Biochemist: The target is an anti-sigma factor antagonist from Succinatimonas, or possibly one domain of it. The binder is an antibody Fv.

Target: MKITPENFEKYTILTVEGRVDATTAETFYTQTAEFLEKDNKPLLLDFSNLEYISSAGLRSVLKIAKNCQTKHLFFACFALQKPVADVFKFSGFNTIIKIFADKDSAIASLTC

Starting Fv: VH: EVQLVQSGAEVKKPGESLKISCKGSGYTFTDSFLHWVRQAPGQRLEWMGSIIPEFGVAAYNQKFKDRFVFSLDTSVSTAYLQISSLKAEDTAVYYCARDRDDYFDYWGQGTTVTVSS VL: DIQMTQSPSSVSASVGDRVTITCSASQGFSFELNWYQQKPGKAPKLLIYHTSKLQSGVPSRFSGSGSGTDFTLTISSLQPEDFATYYCQYNPPPFATFGGGTKLEIK

Co-folded model of the target and the binder:
């Protein structure tokens, strides 16, 4: 699992590659939380290279979403591959976590 | 030692309600999913749904979203399955199971429910 | 919805036999598959998780393999205590789906 940050003036994009499961979920949460604490900006997760998310990984995304909600910061995921997108869709998590088809859609939603 | 201990057997009449408990011990209760599984006599395992104790978020098998409600009391590390308007077809063994990484590593002992006139 | 088809539905075998049970998914998926053993009147017990990983305390005669849509559980040398019902499980969080079960009986 690899996280690549892009820090913009008004938001941060983190590209997540590989798998988020029990062996990687703590690292994923810790690194993401550090960027959130450091920058205190809207956070977007690029899941275009996320191949797998387990129950451990899903709980970690929910922890991040709660952290952003507490800070009154926008949080969204975008560009999910079909297997991961189906997890979010069928779970109803797409009604709790904002999911966009692509980067441009997610960035456009930041207009407040 | 991780354990899931369920409440005892129930004998009910149609139209009544019941609430099954599942108490977790030996692990951080909020650090997992908890699933409910039904098994009617002589039948296969049937997944009913899950709940995330940390967030209280539940997902239901479409078949079970009407009369079946999952709930929690995290202060005593306990999950609940409430069944209302009981029917004879609800006669089954009900299991709870822990899921931390997409497999059920620990199961409760099961709660036998009998619904008969 | 992904459905799991487990075969055979029952098998009769002798102690010492090699037994193979299969589980097929209705469509390809990226998630792992698990196997459980259930004896009458008891809760299921995890045998194999993540397709091929042996749960602690499970004898090494049990093994799992497969990918895509087709998965197998193998018992290399059947023992008396292995007569039980076996279930495969596909577990894309927050959901799970069990196969129909395979009843393994003594011949």
């Amino acid at each position: 699992m690899k996280i690549t940050p892009e820090n913009f003036e008004k938001y941060t994009i983190l590209t997540v590659e590989g798998r988020v499961d029990a062996t990687t979920a703590e690292t994923f949460y810790t690194q993401t939380a550090e960027f959130l604490e450091k920058d205190n900006k809207p956070l977007l997760l690029d899941f275009s290279n996320l191949e797998y998310i387990s129950s451990a990984g899903l709980r970690s995304v929910l922890k991040i979403a709660k952290n952003c909600q507490t800070k009154h910061l926008f949080f969204a995921c975008f560009a999910l591959q079909k297997p991961v997108a189906d997890v979010f869709k069928f779970s109803g998590f797409n009604t709790i976590i904002k999911i966009f088809a692509d980067k441009d859609s997610a960035i456009a939603s930041l207009t407040c | 030692e991780v354990q899931l201990v369920q409440s005892g057997a129930e004998v009910k009449k149609p139209g009544e309600s019941l609430k099954i408990s599942c108490k977790g011990s030996g692990y951080t209760f909020t650090d997992s999913f908890l699933h409910w599984v039904r098994q009617a006599p002589g039948q296969r395992l049937e997944w009913m749904g899950s709940i995330i104790p940390e967030f209280g978020v539940a997902a239901y098998n479409q078949k079970f979203k009407d009369r079946f409600v999952f709930s929690l009391d995290t202060s005593v590390s306990t999950a609940y399955l409430q069944i209302s308007s009981l029917k004879a077809e609800d006669t089954a063994v009900y299991y709870c199971a822990r899921d931390r990484d997409d497999y059920f590593d620990y199961w409760g002992q099961g709660t036998t429910v009998t619904v008969s006139s | 919805d992904i459905q799991m088809t487990q075969s055979p539905s029952s098998v009769s075998a002798s102690v010492g036999d090699r037994v193979t049970i299969t589980c097929s998914a209705s469509q390809g998926f990226s998630f792992e598959l698990n196997w459980y053993q259930q004896k009458p009147g008891k809760a299921p017990k995890l045998l194999i998780y993540h397709t091929s990983k042996l749960q602690s305390g499970v004898p090494s005669r049990f093994s799992g393999s497969g990918s895509g849509t087709d998965f197998t559980l193998t018992i290399s040398s059947l023992q008396p205590e292995d007569f039980a019902t076996y279930y495969c499980q596909y577990n894309p969080p927050p959901f799970a789906t069990f196969g129909g079960g395979t009843k393994l009986e003594i011949k």

Where does it sit?

Structural biologist: On a mostly helical face including S55, L58, R59, L62, F90 and F93, beside loop residues A22, Y52 and S54. Numbering is sequential along each chain, and residues without VH or VL belong to the target. All structures and outcomes here come from prediction, not measurement.

Biochemist: Take VH D31P, F33R and D101G with VL P92A. VH D31 grazes R59, VH F33 lies against S55, L58 and R59, VH D101 hydrogen-bonds to A22, S54 and S55, and VL P92 brushes V87.

Structural biologist: The modelled interface deteriorates sharply, leaving no reliable pose. Removing both aromatic packing and a hydrogen-bonding side chain may be too much.

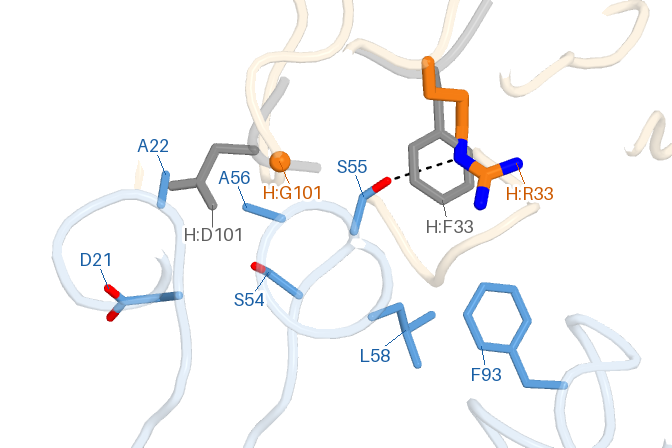
VH D101G and F33R near target A22, S54, S55 and L58, with old side chains gray, new ones orange and target residues blue. Dashes in these pictures mark polar contacts in a single prediction; the description keeps to bonds found in a majority of the models.

Biochemist: What about VH F55W, D99P and D102G with VL F95S? VH F55 touches L62, K63 and K66, both aspartates hydrogen-bond to S55, and VL F95 meets F90 and S91.

Structural biologist: They are predicted to be very harmful, again without a dependable pose. Lost bonds to S55 are one plausible cause.

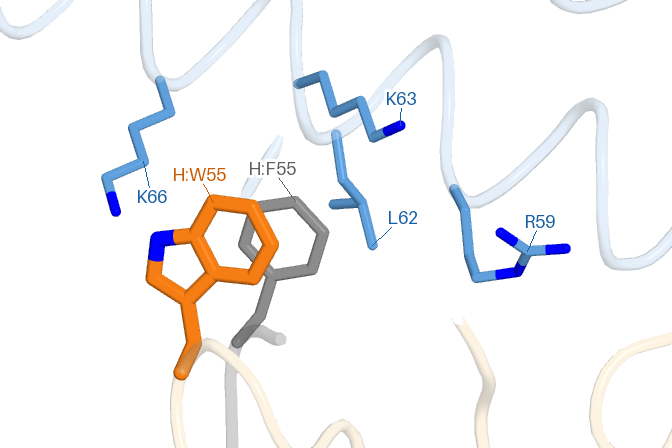
VH F55W laid onto the earlier pose, near L62, K63 and K66.

Biochemist: And VH F55Y alone, at that contact with L62, K63 and K66?

Structural biologist: The modelled interface deteriorates. The tyrosine hydrogen-bonds to the L62 backbone but leaves both lysines, and VH I52 loses R59. In this setting, the bond apparently fails to repay the lost packing.

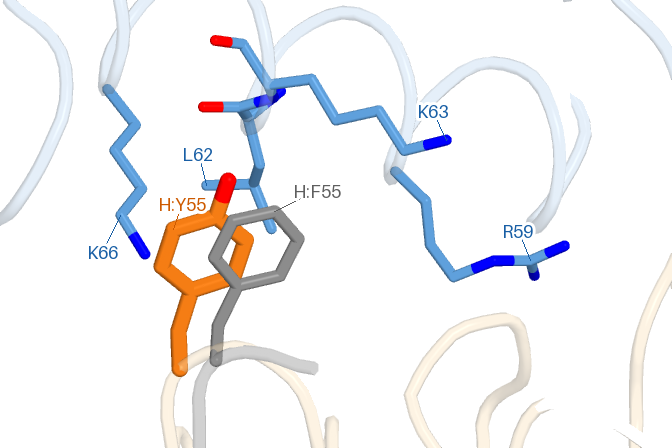
VH F55Y near L62, K63 and K66.

Biochemist: Consider VH E54V and D99F with VL F31S and E32P. VH E54 touches K63, VH D99 bonds to S55, VL F31 covers Y52, P83 and V87, and VL E32 skims R19 and Y52.

Structural biologist: This variant is predicted to be harmful. The pose shifts and the valine reaches L62 and K66, but an S55 bond and the VL ring's packing disappear, probably outweighing that gain.

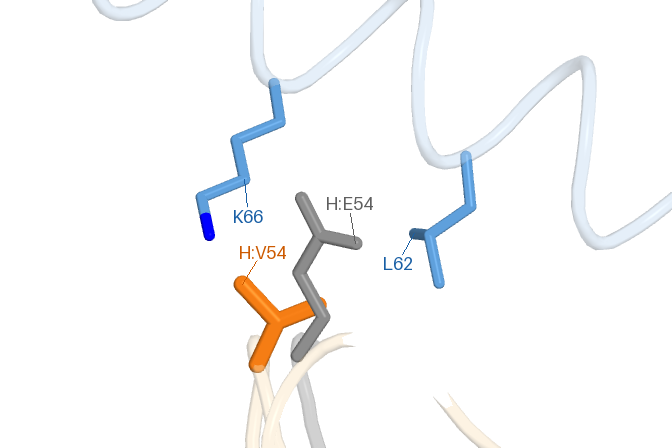
VH E54V near L62 and K66, with the old binder laid onto the new pose.

Biochemist: How about VH D31W, V57R and D102N with VL P93L? VH D31 grazes R59, VH V57 touches F93 and I96, VH D102 bonds to Y52 and S55, and VL P93 meets S54, S55 and L58.

Structural biologist: The modelled interface deteriorates badly. In a shifted pose, the tryptophan gains broad contact, but the arginine leaves F93 and I96 and the asparagine loses Y52. Charge may suit that hydrophobic patch poorly.

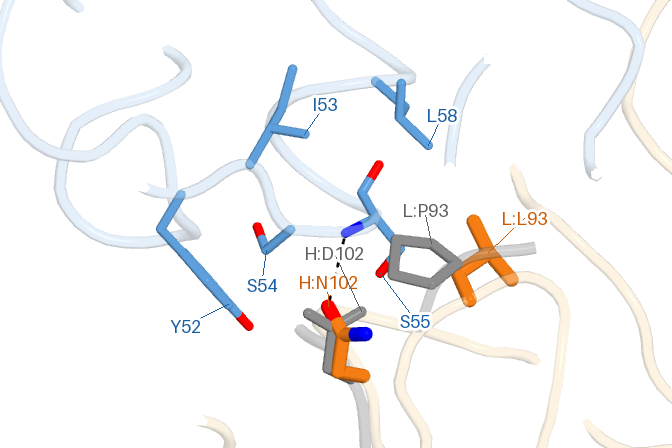
VH D102N and VL P93L near Y52, S54, S55 and L58.

Biochemist: VL S30 only brushes E51, Y52 and P83. What does VL S30Y do?

Structural biologist: The modelled interface improves, making this the incumbent. Tyrosine hydrogen-bonds to the backbone of E51 and Y52 and lies against Q81, P83 and V84, seemingly filling space that serine leaves empty.

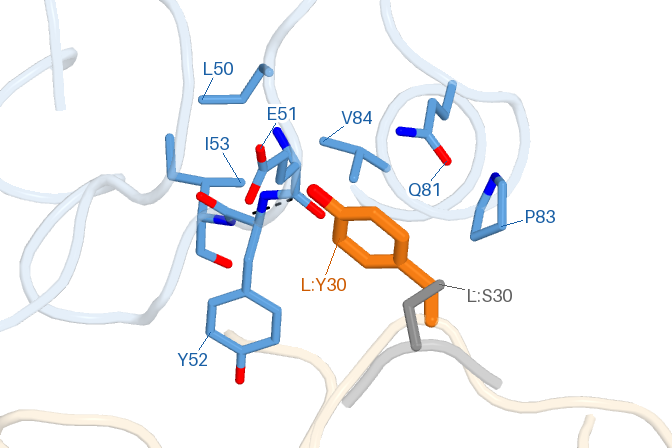
VL S30Y near E51, Y52, Q81, P83 and V84.

Biochemist: What of VH R100F? The arginine's backbone bonds to A56 and R59, though its charge is close to R59's.

Structural biologist: It is predicted to be harmful. The ring meets A22, but those bonds go, as does one from VH D101 to S55. Relieving the repulsion apparently isn't enough.

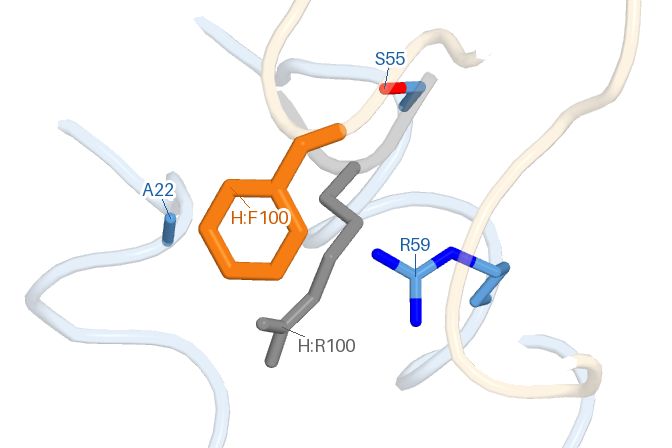
VH R100F near A22, S55 and R59.

Biochemist: Take VH S32R and D99E with VL Y30N and F31L. VH S32 grazes R59, VH D99 bonds to S55, and the VL rings cover Y52, P83 and V84.

Structural biologist: The modelled interface deteriorates greatly. Glutamate keeps the S55 bond and arginine finds no stable partner. The smaller VL residues give up P83 and V84, a likely contributor.

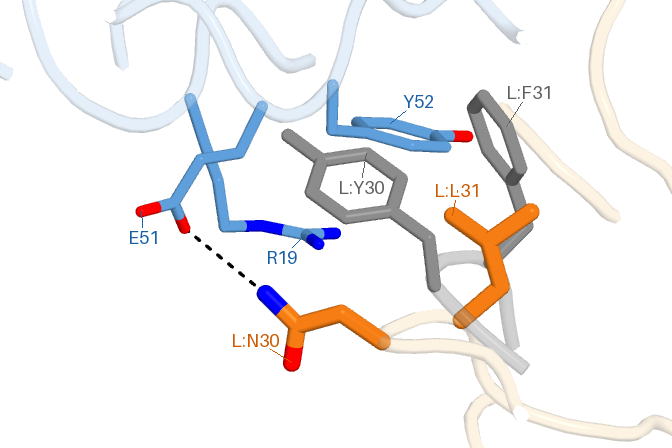
VL Y30N and F31L near R19, E51 and Y52, with the old binder laid onto the new pose.

Biochemist: And VH S32Y alone, where serine just reaches R59?

Structural biologist: That is predicted to be very harmful. Tyrosine rests against R59, but VH I52 loses R59, and VH E54 and F55 lose K63. Here the ring may unsettle CDR-H2.

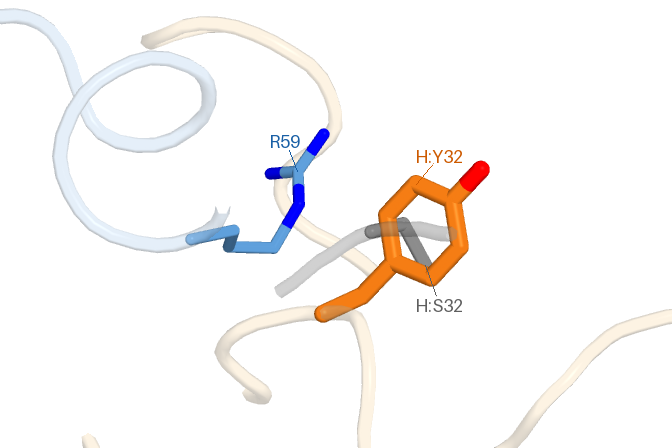
VH S32Y beside R59.

Biochemist: What about VH R100Y, where the backbone bonds to A56 and R59?

Structural biologist: The modelled interface deteriorates. Tyrosine touches A22, with backbone bonds to S55 and R59 but none to A56. Like phenylalanine, it may be too bulky for this loop's arrangement.

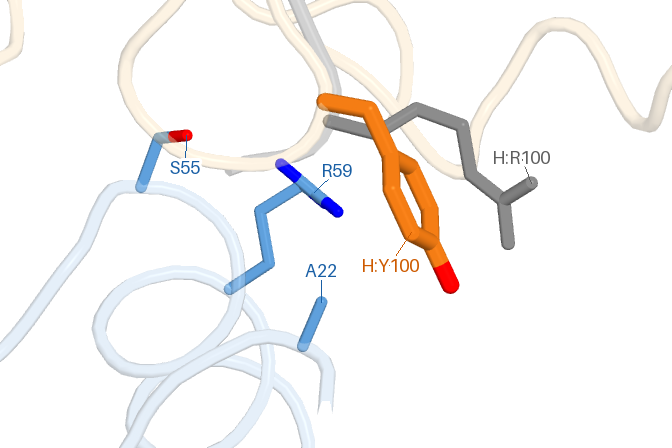
VH R100Y near A22, S55 and R59.

Biochemist: How does VH F55Y fare on this incumbent? The phenylalanine still touches L62, K63 and K66.

Structural biologist: It is predicted to be strongly harmful. The L62 backbone bond forms again, while both lysine contacts vanish and VH V57 loses F93, suggesting another poor trade.

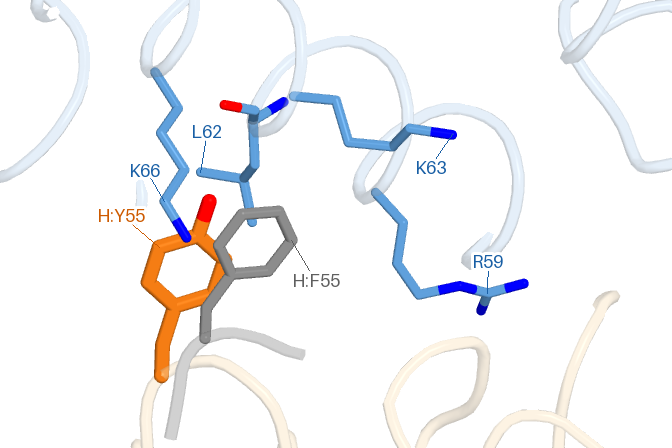
VH F55Y beside L62, K63 and K66.

Biochemist: And VH D102P? The aspartate touches S54 and bonds to Y52 and S55.

Structural biologist: The modelled interface deteriorates severely, with no trustworthy pose. Proline has neither a carboxylate nor a backbone NH, so it probably dismantles that network.

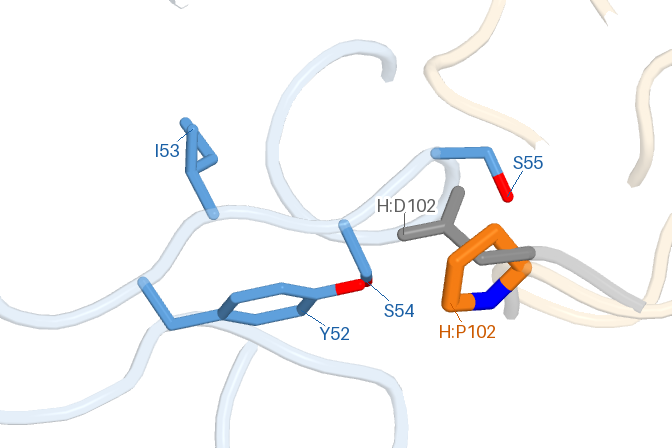
VH D102P laid onto the earlier pose, near Y52, S54 and S55.

Biochemist: Consider VH S32Y and F55Y with VL P94A and F95I. VH S32 grazes R59, VH F55 touches L62, K63 and K66, VL P94 meets S91 and F93, and VL F95 meets F90 and S91.

Structural biologist: The modelled interface improves, and all four edits enter the incumbent. VH Y32 meets R59, VH Y55 meets L62 and I96, and VL I95 meets V87 and F90. VL A94 makes little contact, while VH W47 and A59 gain F90. Each tyrosine alone is predicted to be harmful, so a slimmer CDR-L3 may allow a fit that accommodates them.

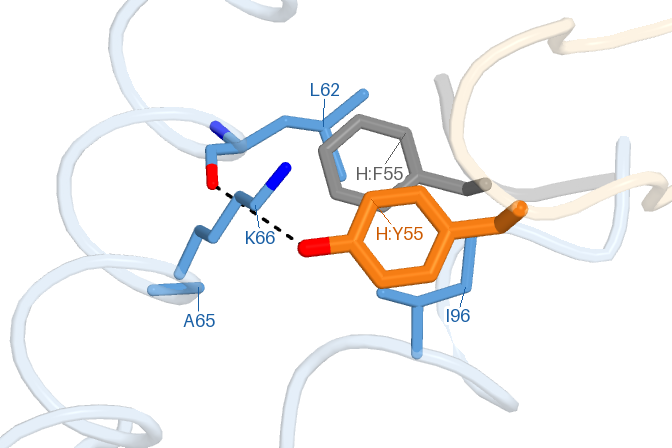
VH F55Y near L62, K66 and I96, with the old binder laid onto the new pose.

Biochemist: What about VH V57T, A59L and D101N with VL F31V? VH V57 touches G92 and I96, VH A59 touches F90 and S91, VH D101 bonds to A22, S54, S55 and A56, and VL F31 covers Y52, P83, V84 and V87.

Structural biologist: Together they are predicted to be very harmful. Asparagine keeps the S54 bond but loses those to the target backbone, and the other positions nearly or wholly disengage. Any of these losses could matter.

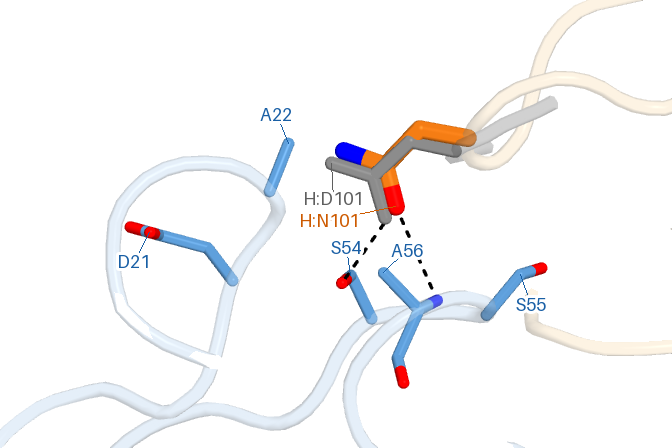
VH D101N near A22, S54, S55 and A56.

Biochemist: Take VH Y32F and A58P with VL E32V and P93A. VH Y32 touches R59, VH A58 skims S91, VL E32 bonds to Y52, and VL P93 meets S54, S55, L58 and V87.

Structural biologist: The modelled interface deteriorates. Phenylalanine retains R59, proline makes no lasting contact, and alanine keeps only V87. Valine cannot bond to Y52 and VL F31 loses it, so weaker contact there may contribute.

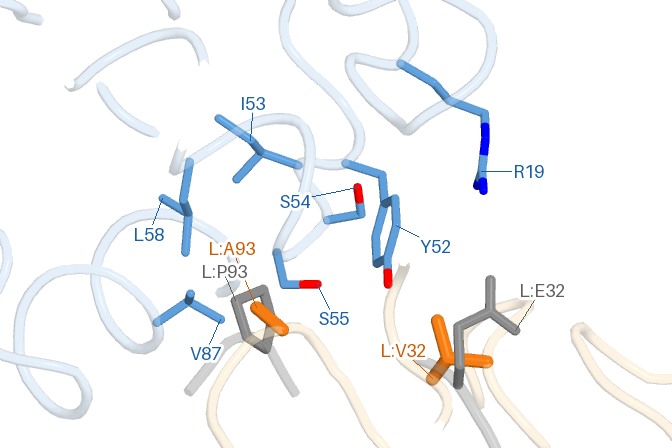
VL P93A and E32V near Y52, S55, L58 and V87.

Biochemist: And VH V57M, D99T and R100Q with VL Y30M? VH V57 touches G92 and I96, VH D99 brushes S55 and R59, VH R100's backbone bonds to R59, and VL Y30 bonds to E51 and touches Y52 and P83.

Structural biologist: The variant is predicted to be harmful. VH M57 adds F93, but VL M30 loses E51 and Y52, and VH Q100 trades R59 for A22 and A56. Added packing seemingly doesn't compensate.

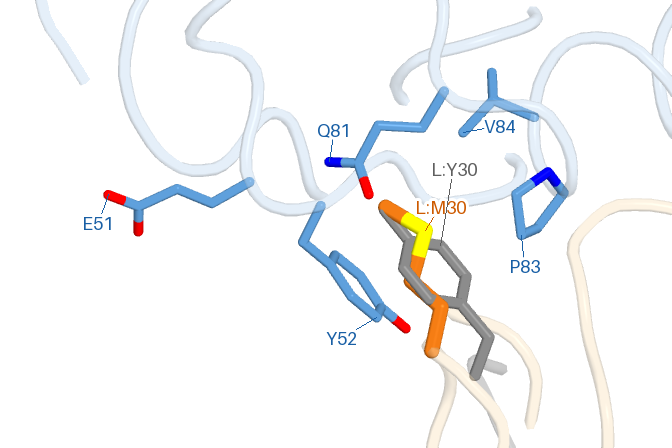
VL Y30M near E51, Y52, P83 and V84.

Biochemist: How about VH Y32M, F33Y, Y55F and D102R? VH Y32 touches R59, VH F33 covers S55, L58 and R59, VH Y55 meets L62 and I96, and VH D102 bonds to S55.

Structural biologist: The modelled interface deteriorates steeply, in a different pose. VH M32 moves to A22 and VH Y33 toward I53 and V87. The arginine loses S55 and lies near R19, where like charges probably repel.

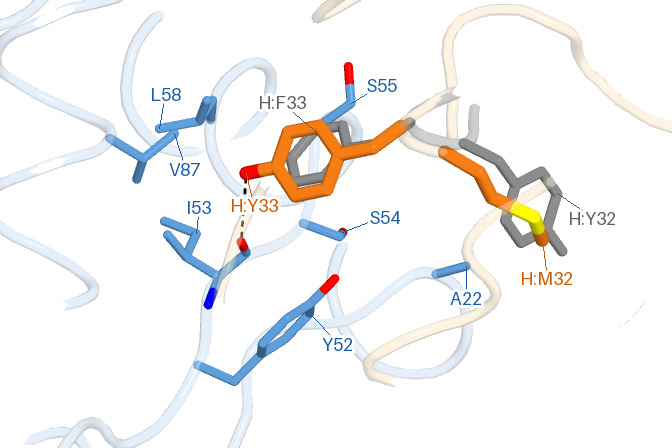
VH F33Y and Y32M near A22, I53, S55 and V87, with the old binder laid onto the new pose.

Biochemist: What of VH E54Q with VL P92K, P93A and A96Y? VH E54 forms a salt bridge with K66, VL P92 brushes V87, VL P93 meets S54, S55, L58 and V87, and VL A96 has no stable contact.

Structural biologist: They are predicted to be helpful and carry forward. VL A93 now meets D86 and F90, VH F33 gains L62, and VH D102 bonds to Y52. The salt bridge goes, and neither the lysine nor the tyrosine holds the target. Removing prolines may let CDR-L3 resettle, but no edit can be credited alone.

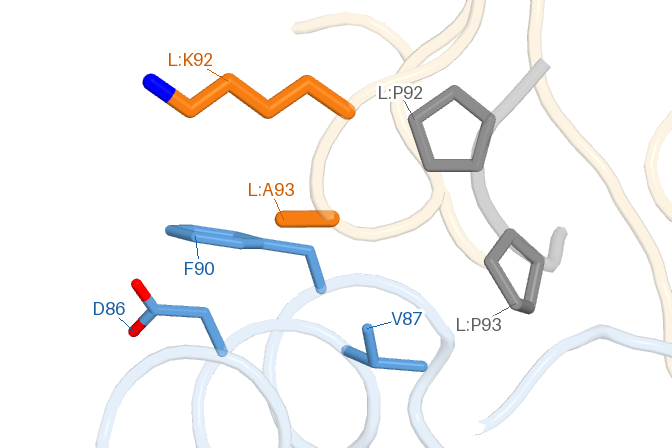
VL P93A and P92K near D86, V87 and F90, with the old binder laid onto the new pose.

Biochemist: Which design is best overall?

Structural biologist: That one, whose modelled interface is confident and much improved over the start. It carries VH S32Y, E54Q and F55Y, and VL S30Y, P92K, P93A, P94A, F95I and A96Y.

Final Fv: VH: EVQLVQSGAEVKKPGESLKISCKGSGYTFTDYFLHWVRQAPGQRLEWMGSIIPQYGVAAYNQKFKDRFVFSLDTSVSTAYLQISSLKAEDTAVYYCARDRDDYFDYWGQGTTVTVSS VL: DIQMTQSPSSVSASVGDRVTITCSASQGFYFELNWYQQKPGKAPKLLIYHTSKLQSGVPSRFSGSGSGTDFTLTISSLQPEDFATYYCQYNKAAIYTFGGGTKLEIK

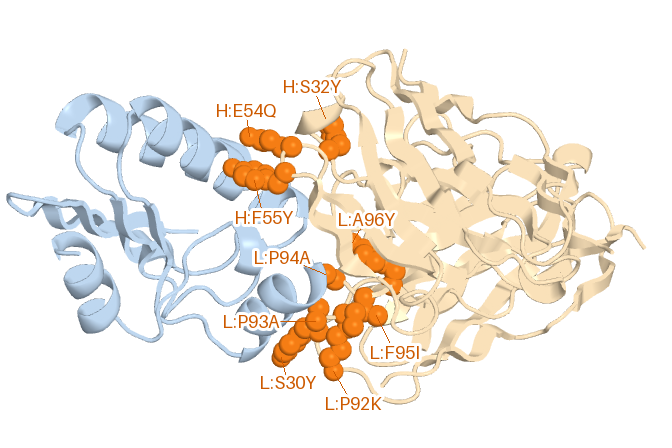
The final complex, with the target pale blue, the binder pale orange and side chains that differ from the start as orange spheres.

Biochemist: So what does this target want?

Structural biologist: The predictions favor a polar centre, with VH D99, D101 and D102 hydrogen-bonding around S54 and S55. Beside it, they favor VH F33 against L58 and R59, and VH I52, Y55 and V57 over the hydrophobic patch of L62, F93 and I96. Alanines at VL 93 and 94 and isoleucine at VL 95 suit F90 and S91, in combination with the other edits. Tyrosine at VL 30 is the only edit predicted to be helpful alone, though its contacts fade in the final model.

They disfavor proline at VH 102, aromatics at VH 100, and tyrosine at VH 32 or 55 without accompanying edits. Replacing the CDR-H3 aspartates or shrinking VL F31 also looks risky, though that evidence comes mostly from combined edits.